The surface this nanobody covers on DivK, a bacterial response regulator, is made of helices and their adjoining loops. It presents a tryptophan, a histidine and several aliphatic side chains among polar and charged neighbours.

Target sequence: MSKTRVLIVEDEPNIVESLSFILQRADFDIDTALDGAEALWRLHRQSYSALILDLMLPGISGFDVLRSIRSDKVLENLPVIVLTAKGQAADRKAAEATGATAFVTKPFSNEDVVERVRKLTGG

Starting nanobody: EVQLVESGGGLVQPGGSLTLSCAASGFTIGDYVAAWYRQAPGKKRELVAYINGQGNTLYMKSVKGRFTISRDNAKNSVYLQMNSLRAEDTAVYYCAFVNSPTEAEYWGQGTLVTVSS

Predicted structure:
């Protein structure tokens, strides 16, 4: 069976490196995007099993990315894990209303991230 | 053979308008996602406007309200209406089509838009 492919959308390099390392060690294939425009283009170039999405992106916001995903018949069922900062309850509520599948609060534990990705990708 | 032909670029004064066209041949644009990208000298290529197969659109913040992307599946074409043009809109504009189920990705050769007094 092919490896499960996950797209990480985050503009903070240290977070991208940490998530990539954790998930690659857990046997996932990882692609990354530093902004929302790149994320949307990647999502339409190939199939992914899950998306890890920071809402606070430069340019096209993570909310716009999420809204685009849910309005696209090819992508509408894609699991989306939103990265939230502590104390951003309003952003979490708005993301839930827009169609976020799950949430991970920063700072995150390795085990929590891997468990959520495995649960949402069936792997 | 797949070809994307952009047209409609040129020199225009600030505040002016242009319509870019992208005619596709060699495939049917159908449910493909279409986008316009631009690249100014010394800058990275950036997304300008996006339209999915269901007609839902997304724009970069600096062009929202001024630019409109549209598609005409019967003409196998996508368009970018650019109004209230500014000097910072000067760039080469590229159309692109993608379809993840078939892993297809097609890019045009680009059309130059220059906004200058």
């Amino acid at each position: 069976m092919s490896k499960t492919r996950v797209l990480i959308v985050e503009d903070e390099p240290n977070i991208v490196e940490s998530l990539s390392f954790i998930l690659q060690r857990a046997d996932f294939d990882i692609d990354t995007a530093l902004d929302g425009a790149e994320a949307l283009w990647r999502l339409h170039r190939q199939s992914y099993s899950a998306l890890i999405l920071d809402l606070m992106l430069p340019g096209i916001s993570g909310f716009d990315v999420l809204r685009s995903i849910r309005s696209d018949k090819v992508l509408e069922n894609l699991p989306v894990i939103v990265l939230t900062a502590k104390g951003q309850a309003a952003d979490r509520k708005a993301a839930e209303a827009t169609g976020a599948t799950a949430f991970v609060t920063k700072p995150f534990s390795n085990e929590d991230v891997v468990e959520r990705v495995r649960k949402l990708t069936g792997g | 053979e797949v070809q994307l032909v952009e047209s409609g670029g040129g020199l225009v004064q600030p505040g002016g308008s242009l319509t870019l066209s992208c005619a596709a041949s060699g495939f049917t644009i159908g449910d493909y996602v279409a986008a316009w990208y631009r690249q100014a000298p010394g800058k990275k290529r950036e997304l300008v406007a996006y339209i999915n197969g269901q007609g839902n659109t997304l724009y970069m913040k600096s062009v929202k309200g001024r630019f409109t992307i549209s598609r005409d599946n019967a003409k196998n074409s996508v368009y970018l209406q650019m109004n209230s043009l500014r000097a910072e809109d000067t760039a080469v504009y590229y159309c692109a089509f993608v379809n993840s189920p078939t892993e297809a990705e097609y890019w045009g050769q680009g059309t130059l838009v220059t906004v200058s007094s």

All structures here are computer models, and every effect on binding is predicted from them rather than measured. Numbering runs sequentially along each chain, following no antibody scheme. Edited residues belong to the binder, and the residues they touch belong to DivK. Each design is compared with its parent, the best design so far.

## Design 1: positions 54 and 101

In CDR2, Gln54 lies against Lys73 and hydrogen-bonds to its backbone, while Pro101 in CDR3 rests on Val74. Will DivK be bound less tightly after Q54E and P101A?

Yes, less tightly, by prediction, so the parent stays. No reliable pose emerges to show why.

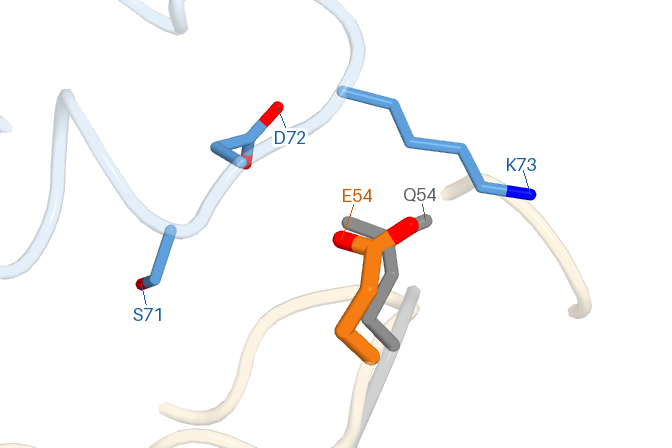
Q54E near target Ser71, Asp72 and Lys73, with the old side chain gray, the new one orange and target residues blue. These views use one predicted model apiece and draw its polar contacts as dashes; only those that persist from model to model count as bonds in the text.

## Design 2: positions 101 and 105

Pro101 touches Val74, and Glu105 in CDR3 makes a salt bridge with Arg45 and a hydrogen bond to Trp41. Would you expect P101W and E105F to loosen the hold?

Yes, the modelled hold loosens. The pose is uncertain, but phenylalanine can supply neither polar interaction, which may contribute.

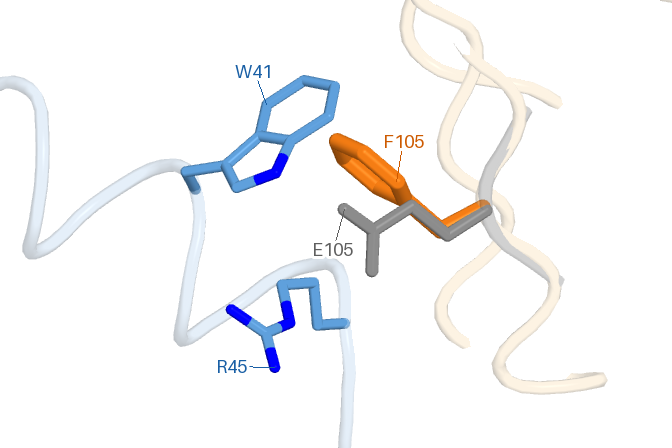
E105F laid onto the parent's pose, beside target Trp41 and Arg45.

## Design 3: positions 98 and 100

In CDR3, Val98 sits against Trp41 and His44. Ser100 touches His44 and Gln46, pairing backbones with the histidine. What happens to binding with V98T and S100F?

It likely goes down. Without a dependable pose, added polarity at 98 and crowding at 100 are only possible causes.

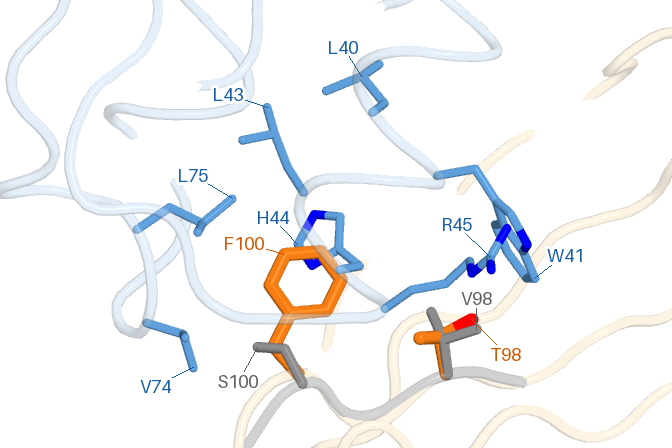
S100F and V98T laid onto the parent's pose, near target Trp41, His44 and Val74.

## Design 4: positions 56 and 98

Asn56 in CDR2 hydrogen-bonds to the Ser71 backbone, and Val98 meets Trp41 and His44. Before N56S and V98L go on an order sheet, do they hurt binding?

Yes, predicted binding suffers. The complex is too uncertain to blame either edit.

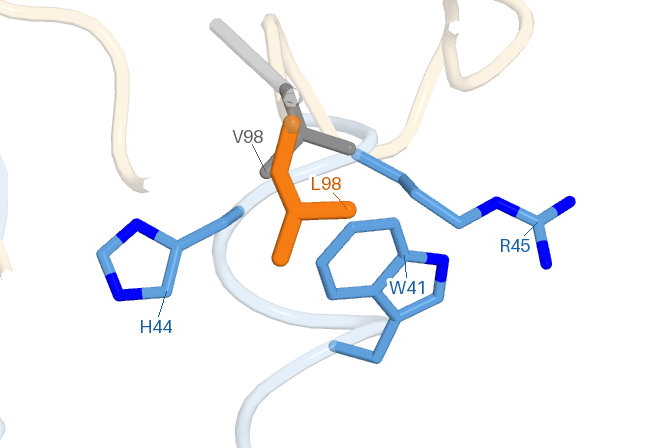
V98L laid onto the parent's pose, beside target Trp41, His44 and Arg45.

## Design 5: positions 54 and 100

Gln54 bonds to the backbone of Lys73, and Ser100 to that of His44. Will DivK be held less tightly after Q54R and S100H?

Yes, a weaker hold is predicted, and the starting nanobody remains the parent. No trustworthy pose explains the loss.

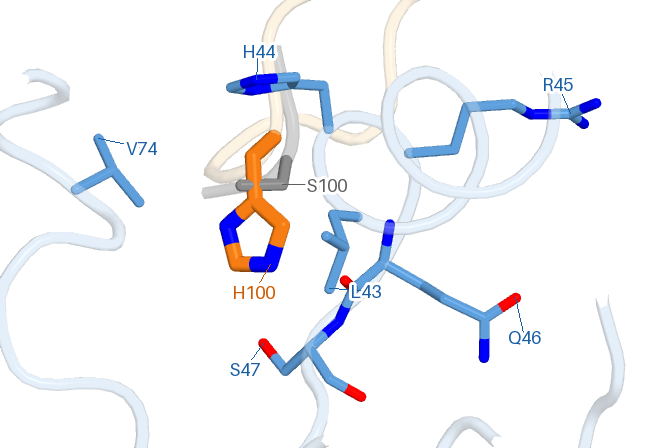
S100H near target His44, Gln46 and Val74.

## Design 6: positions 101 and 103

Pro101 rests on Val74, while Glu103, also in CDR3, only grazes Arg45. Would you expect P101R and E103Y to loosen the grip?

No, the computed grip tightens greatly, and both edits carry forward. Arg101 still meets Val74. Tyr103 lies along His44, Arg45, Gln46 and Ser47, hydrogen-bonding to the Ser47 backbone. Binder Ser100 trades its backbone pairing for another hydrogen bond to His44. The ring's broad coverage plausibly helps, though neither edit is tested alone.

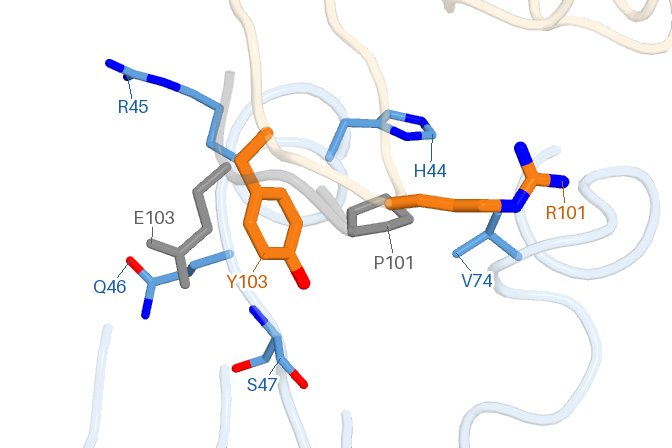
E103Y and P101R with target His44 through Ser47, and Val74.

## Design 7: positions 59 and 103

Tyr59 in CDR2 hardly reaches Ile60, while Tyr103 spans His44 through Ser47. What happens to binding with Y59L and Y103L?

It likely drops sharply. Leu59 remains marginal, and Leu103 keeps only Arg45. The shorter, nonpolar side chain gives up both coverage and a hydrogen bond, a probable cost.

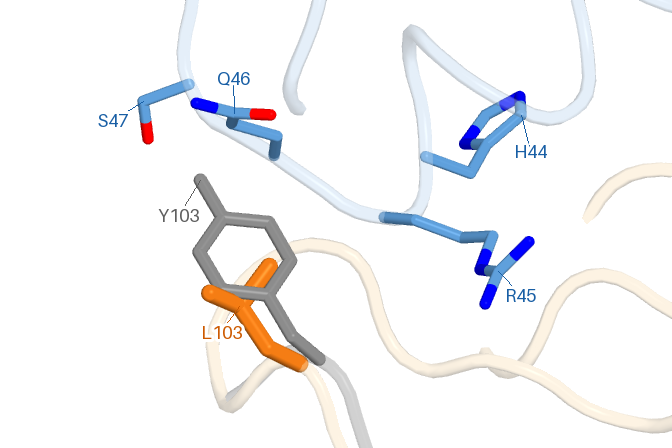
Y103L beside target His44, Arg45, Gln46 and Ser47.

## Design 8: positions 56 and 103

Asn56 now simply leans on Ser71, and Tyr103 covers His44 through Ser47. Before N56F and Y103R are ordered, do they hurt binding?

No, they are predicted to help, giving a new parent. Phe56 spreads over Arg67, Ser68 and Ser71, suggesting that this helix surface suits a flat ring. Arg103 follows Arg45 through Ser47 and hydrogen-bonds to the His44 backbone, so its length and polar tip may stand in for tyrosine.

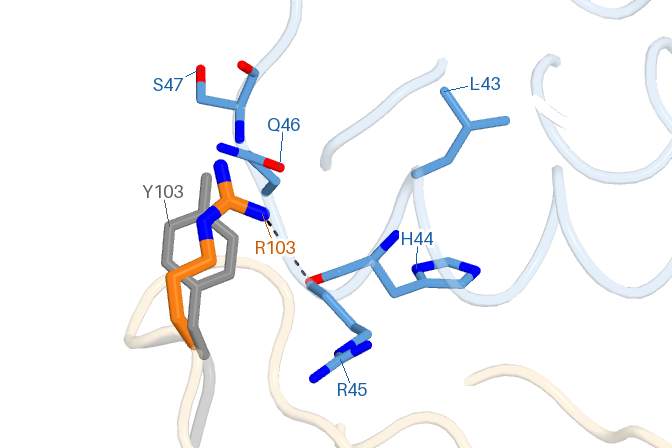
Y103R alongside target Leu43 through Ser47.

## Design 9: positions 58 and 101

Leu58 in CDR2 contacts Asp64, and Arg101 contacts Val74. Will DivK be bound less tightly after L58D and R101K?

Yes, far less tightly in the model. The pose shifts: Asp58 bonds to the Ala37 backbone, Lys101 scarcely reaches Val74, and CDR2 loses hydrogen bonds to target Ser68, Ser71 and Lys73. Repulsion between Asp58 and target Asp64 may drive the move.

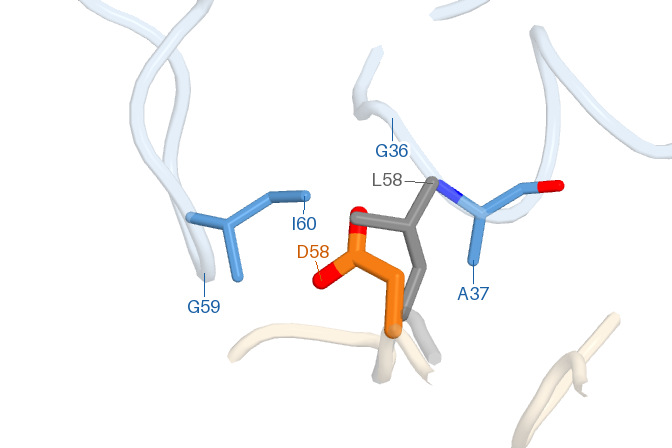
L58D near target Ala37 and Ile60, with the old binder laid onto the new pose.

## Design 10: positions 35 and 58

Ala35 in CDR1 touches Trp41, and Leu58 touches Asp64. Would you expect A35F and L58V to loosen the hold?

No, the predicted hold tightens, and this becomes the parent. Phe35 reaches Leu40 as well as Trp41, while Val58 meets Leu40, Ile60 and Asp64. Binder Leu47 also gains contact with Ile60. Together, the edits probably bury more of DivK's hydrophobic surface.

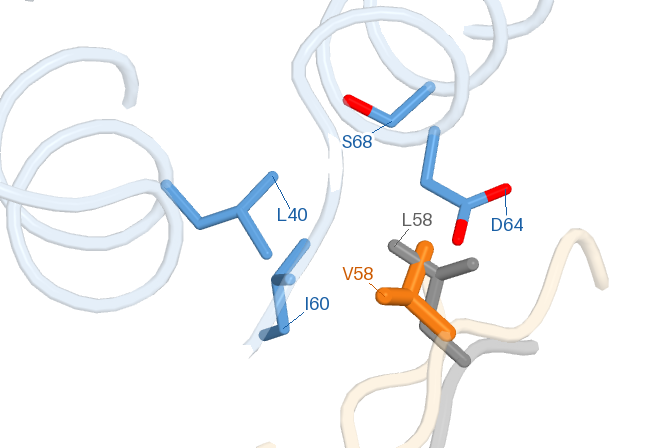
L58V among target Leu40, Ile60, Asp64 and Ser68.

## Design 11: positions 50 and 103

Tyr50 in CDR2 contacts Leu40, His44 and Ser68, hydrogen-bonding to the histidine. Arg103 lies on Arg45 and Gln46. What happens to binding with Y50F and R103Y?

It likely stays about level, and the parent is kept. Phe50 retains Leu40 and His44 without the hydrogen bond, while Tyr103 bonds to the Ser47 backbone. Either both edits are tolerated or their effects cancel.

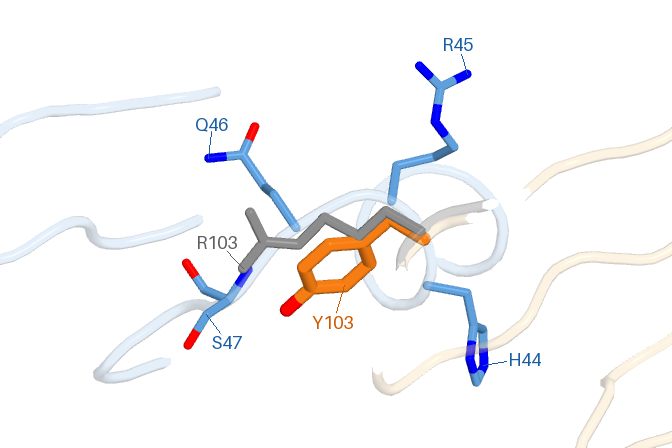
R103Y beside target His44 through Ser47.

## Design 12: positions 35 and 103

Phe35 covers Leu40 and Trp41, and Arg103 covers Arg45 and Gln46. Before F35H and R103Y go on an order sheet, do they hurt binding?

Yes, computed binding suffers. Tyr103 sits as in the previous design, but His35 finds no steady partner, and binder Tyr37 and Val98 lose Trp41. A polar ring seems poorly suited to this hydrophobic patch.

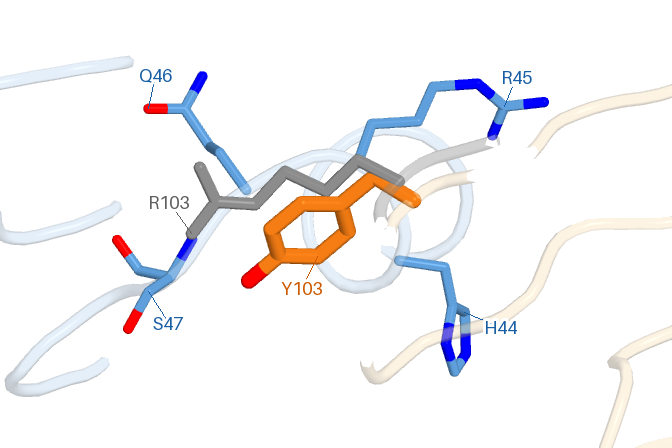
R103Y with target His44, Arg45, Gln46 and Ser47.

## Design 13: positions 33 and 103

Val33 in CDR1 rests on His44, and Arg103 on Arg45 and Gln46. Will DivK be held less tightly after V33W and R103G?

Yes, a much weaker hold is predicted. Trp33 keeps His44 and adds a hydrogen bond to Asp72, while Gly103 retains only its backbone bond to Arg45. Lost side-chain packing, a floppier CDR3 or tryptophan's bulk could outweigh the added bond.

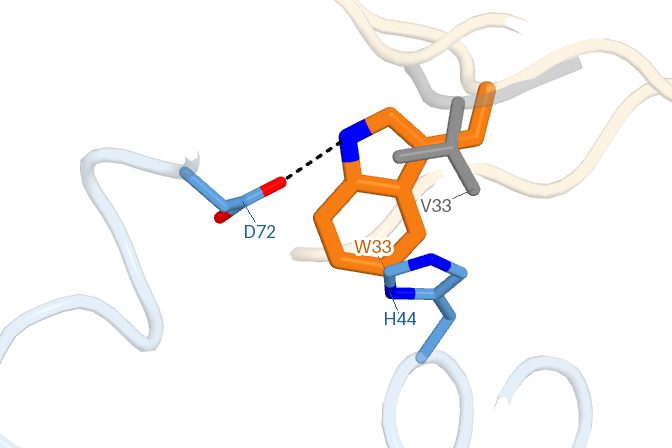
V33W beside target His44 and Asp72.

## Design 14: positions 50 and 103

Tyr50 meets Leu40, His44 and Ser68, and Arg103 bonds through its backbone to Arg45. Would you expect Y50R and R103K to loosen the grip?

Yes, the modelled grip loosens greatly. Arg50 keeps Leu40 and a hydrogen bond to His44, but no longer nestles against His44 or Ser68. Lys103 touches Arg45 and Gln46 without the backbone bond. Losing the ring's fit at 50 may be part of the cost.

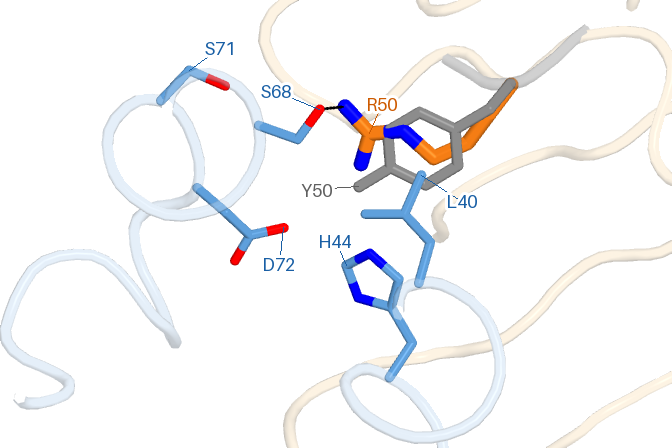
Y50R near target Leu40, His44 and Ser68.

## Design 15: positions 35 and 59

Phe35 spans Leu40 and Trp41, while Tyr59 just brushes Ile60. What happens to binding with F35V and Y59L?

It likely falls. Leu59 stays peripheral, Val35 reaches only Trp41, and binder Tyr37 loses that tryptophan. Valine is hydrophobic but appears too small to fill the space.

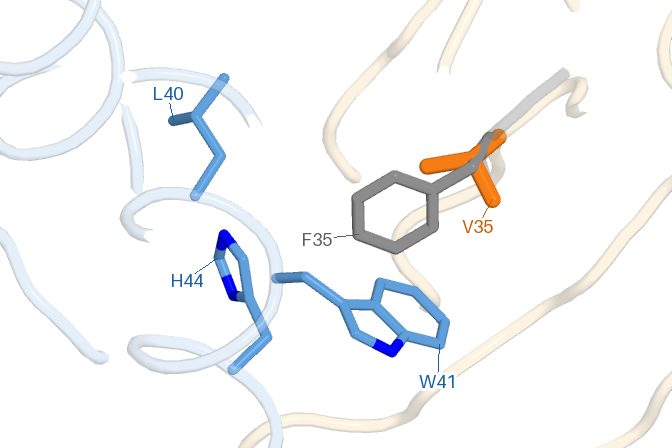
F35V beside target Leu40, Trp41 and His44.

## Design 16: positions 33 and 103

Val33 touches His44, and Arg103 runs along Arg45 and Gln46. Before V33H and R103N are ordered, do they hurt binding?

Yes, predicted binding suffers badly. His33 adds a hydrogen bond to His44, but Asn103, like glycine, keeps only the backbone bond to Arg45. Reach at 103 probably matters, although both designs also enlarge residue 33.

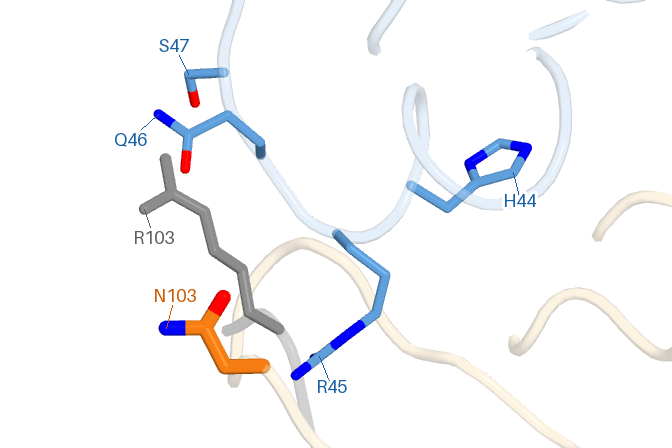
R103N near target His44 through Ser47.

## Design 17: positions 35 and 59

Phe35 lies on Leu40 and Trp41, and Tyr59 skims Ile60. Will DivK be bound less tightly after F35W and Y59P?

Yes, less tightly, as computed. Trp35 meets Trp41 and His44 but misses Leu40, which binder Val58 also loses. Pro59 makes little contact. The larger ring may fit less well, or proline may strain the backbone.

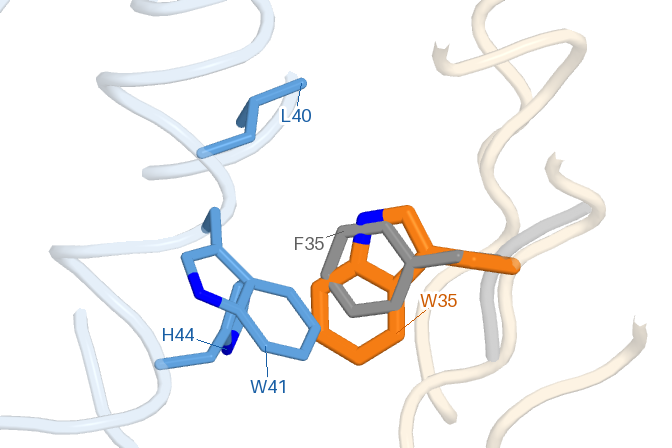
F35W with target Leu40, Trp41 and His44.

## Design 18: positions 100 and 103

Ser100 hydrogen-bonds to His44 and touches Val74, while Arg103 contacts Arg45 and Gln46. Would you expect S100L and R103Y to loosen the hold?

Yes, the predicted hold is far looser. Leu100 touches His44, Val74 and Leu75 without the hydrogen bond, Tyr103 spans His44 through Ser47, and binder Val98 and Glu105 lose packing against Arg45. Since tyrosine appears acceptable at 103 elsewhere, suspicion falls on leucine's bulk and lack of a hydroxyl.

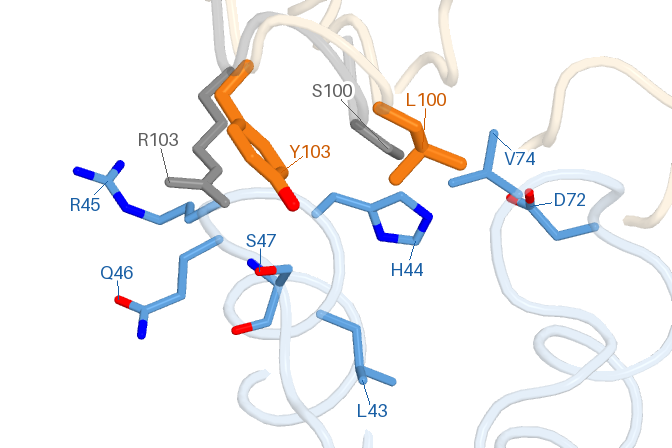
R103Y and S100L near target His44, Arg45, Ser47 and Val74.

## Design 19: positions 50 and 56

Tyr50 contacts Leu40, His44 and Ser68, and Phe56 covers Arg67, Ser68 and Ser71. What happens to binding with Y50I and F56N?

It likely falls steeply. Ile50 keeps only Leu40, and Asn56 only Ser71, to which it hydrogen-bonds. Removing both rings probably leaves too much helix surface uncovered.

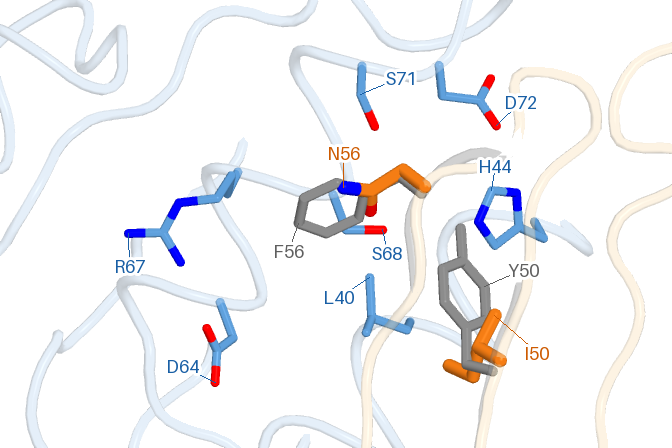
F56N and Y50I near target Leu40, His44, Arg67, Ser68 and Ser71.

## What does DivK want from a binder?

Design 10 is the best overall, with predicted binding far stronger than the start's. It carries A35F, N56F, L58V, P101R and E103R.

Final sequence: EVQLVESGGGLVQPGGSLTLSCAASGFTIGDYVAFWYRQAPGKKRELVAYINGQGFTVYMKSVKGRFTISRDNAKNSVYLQMNSLRAEDTAVYYCAFVNSRTRAEYWGQGTLVTVSS

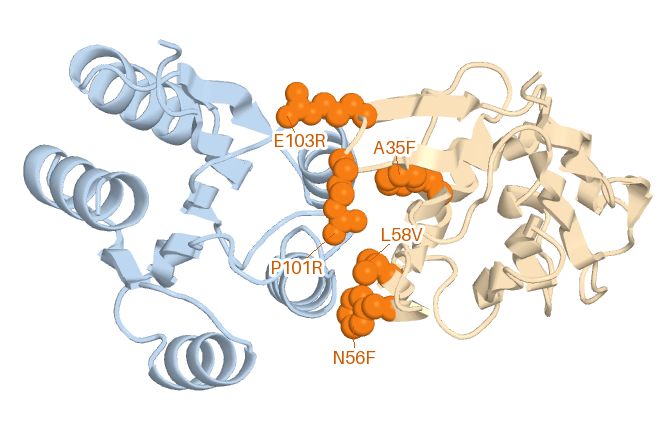
The whole final complex, with DivK pale blue, the binder pale orange and side chains that differ from the start as orange spheres.

Because edits come in pairs, preferences at single positions are inferences. The predictions favor a close hydrophobic fit around target Leu40, Trp41 and Ile60, supplied by binder Phe35, Val58 and Val98 with framework Tyr37, Leu47 and Trp107. They also favor aromatic rings at binder positions 50 and 56, and a far-reaching arginine or tyrosine at 103 along target Arg45 and Gln46. Binder Val33 and Ser100 seem best left small beside target His44, and Glu105 left paired with target Arg45.

The models disfavor an acid at 58, a polar, smaller or larger replacement for Phe35, loss of the ring at 50, and short side chains at 103. An extra hydrogen bond is not expected to rescue a design that gives up broad side-chain packing.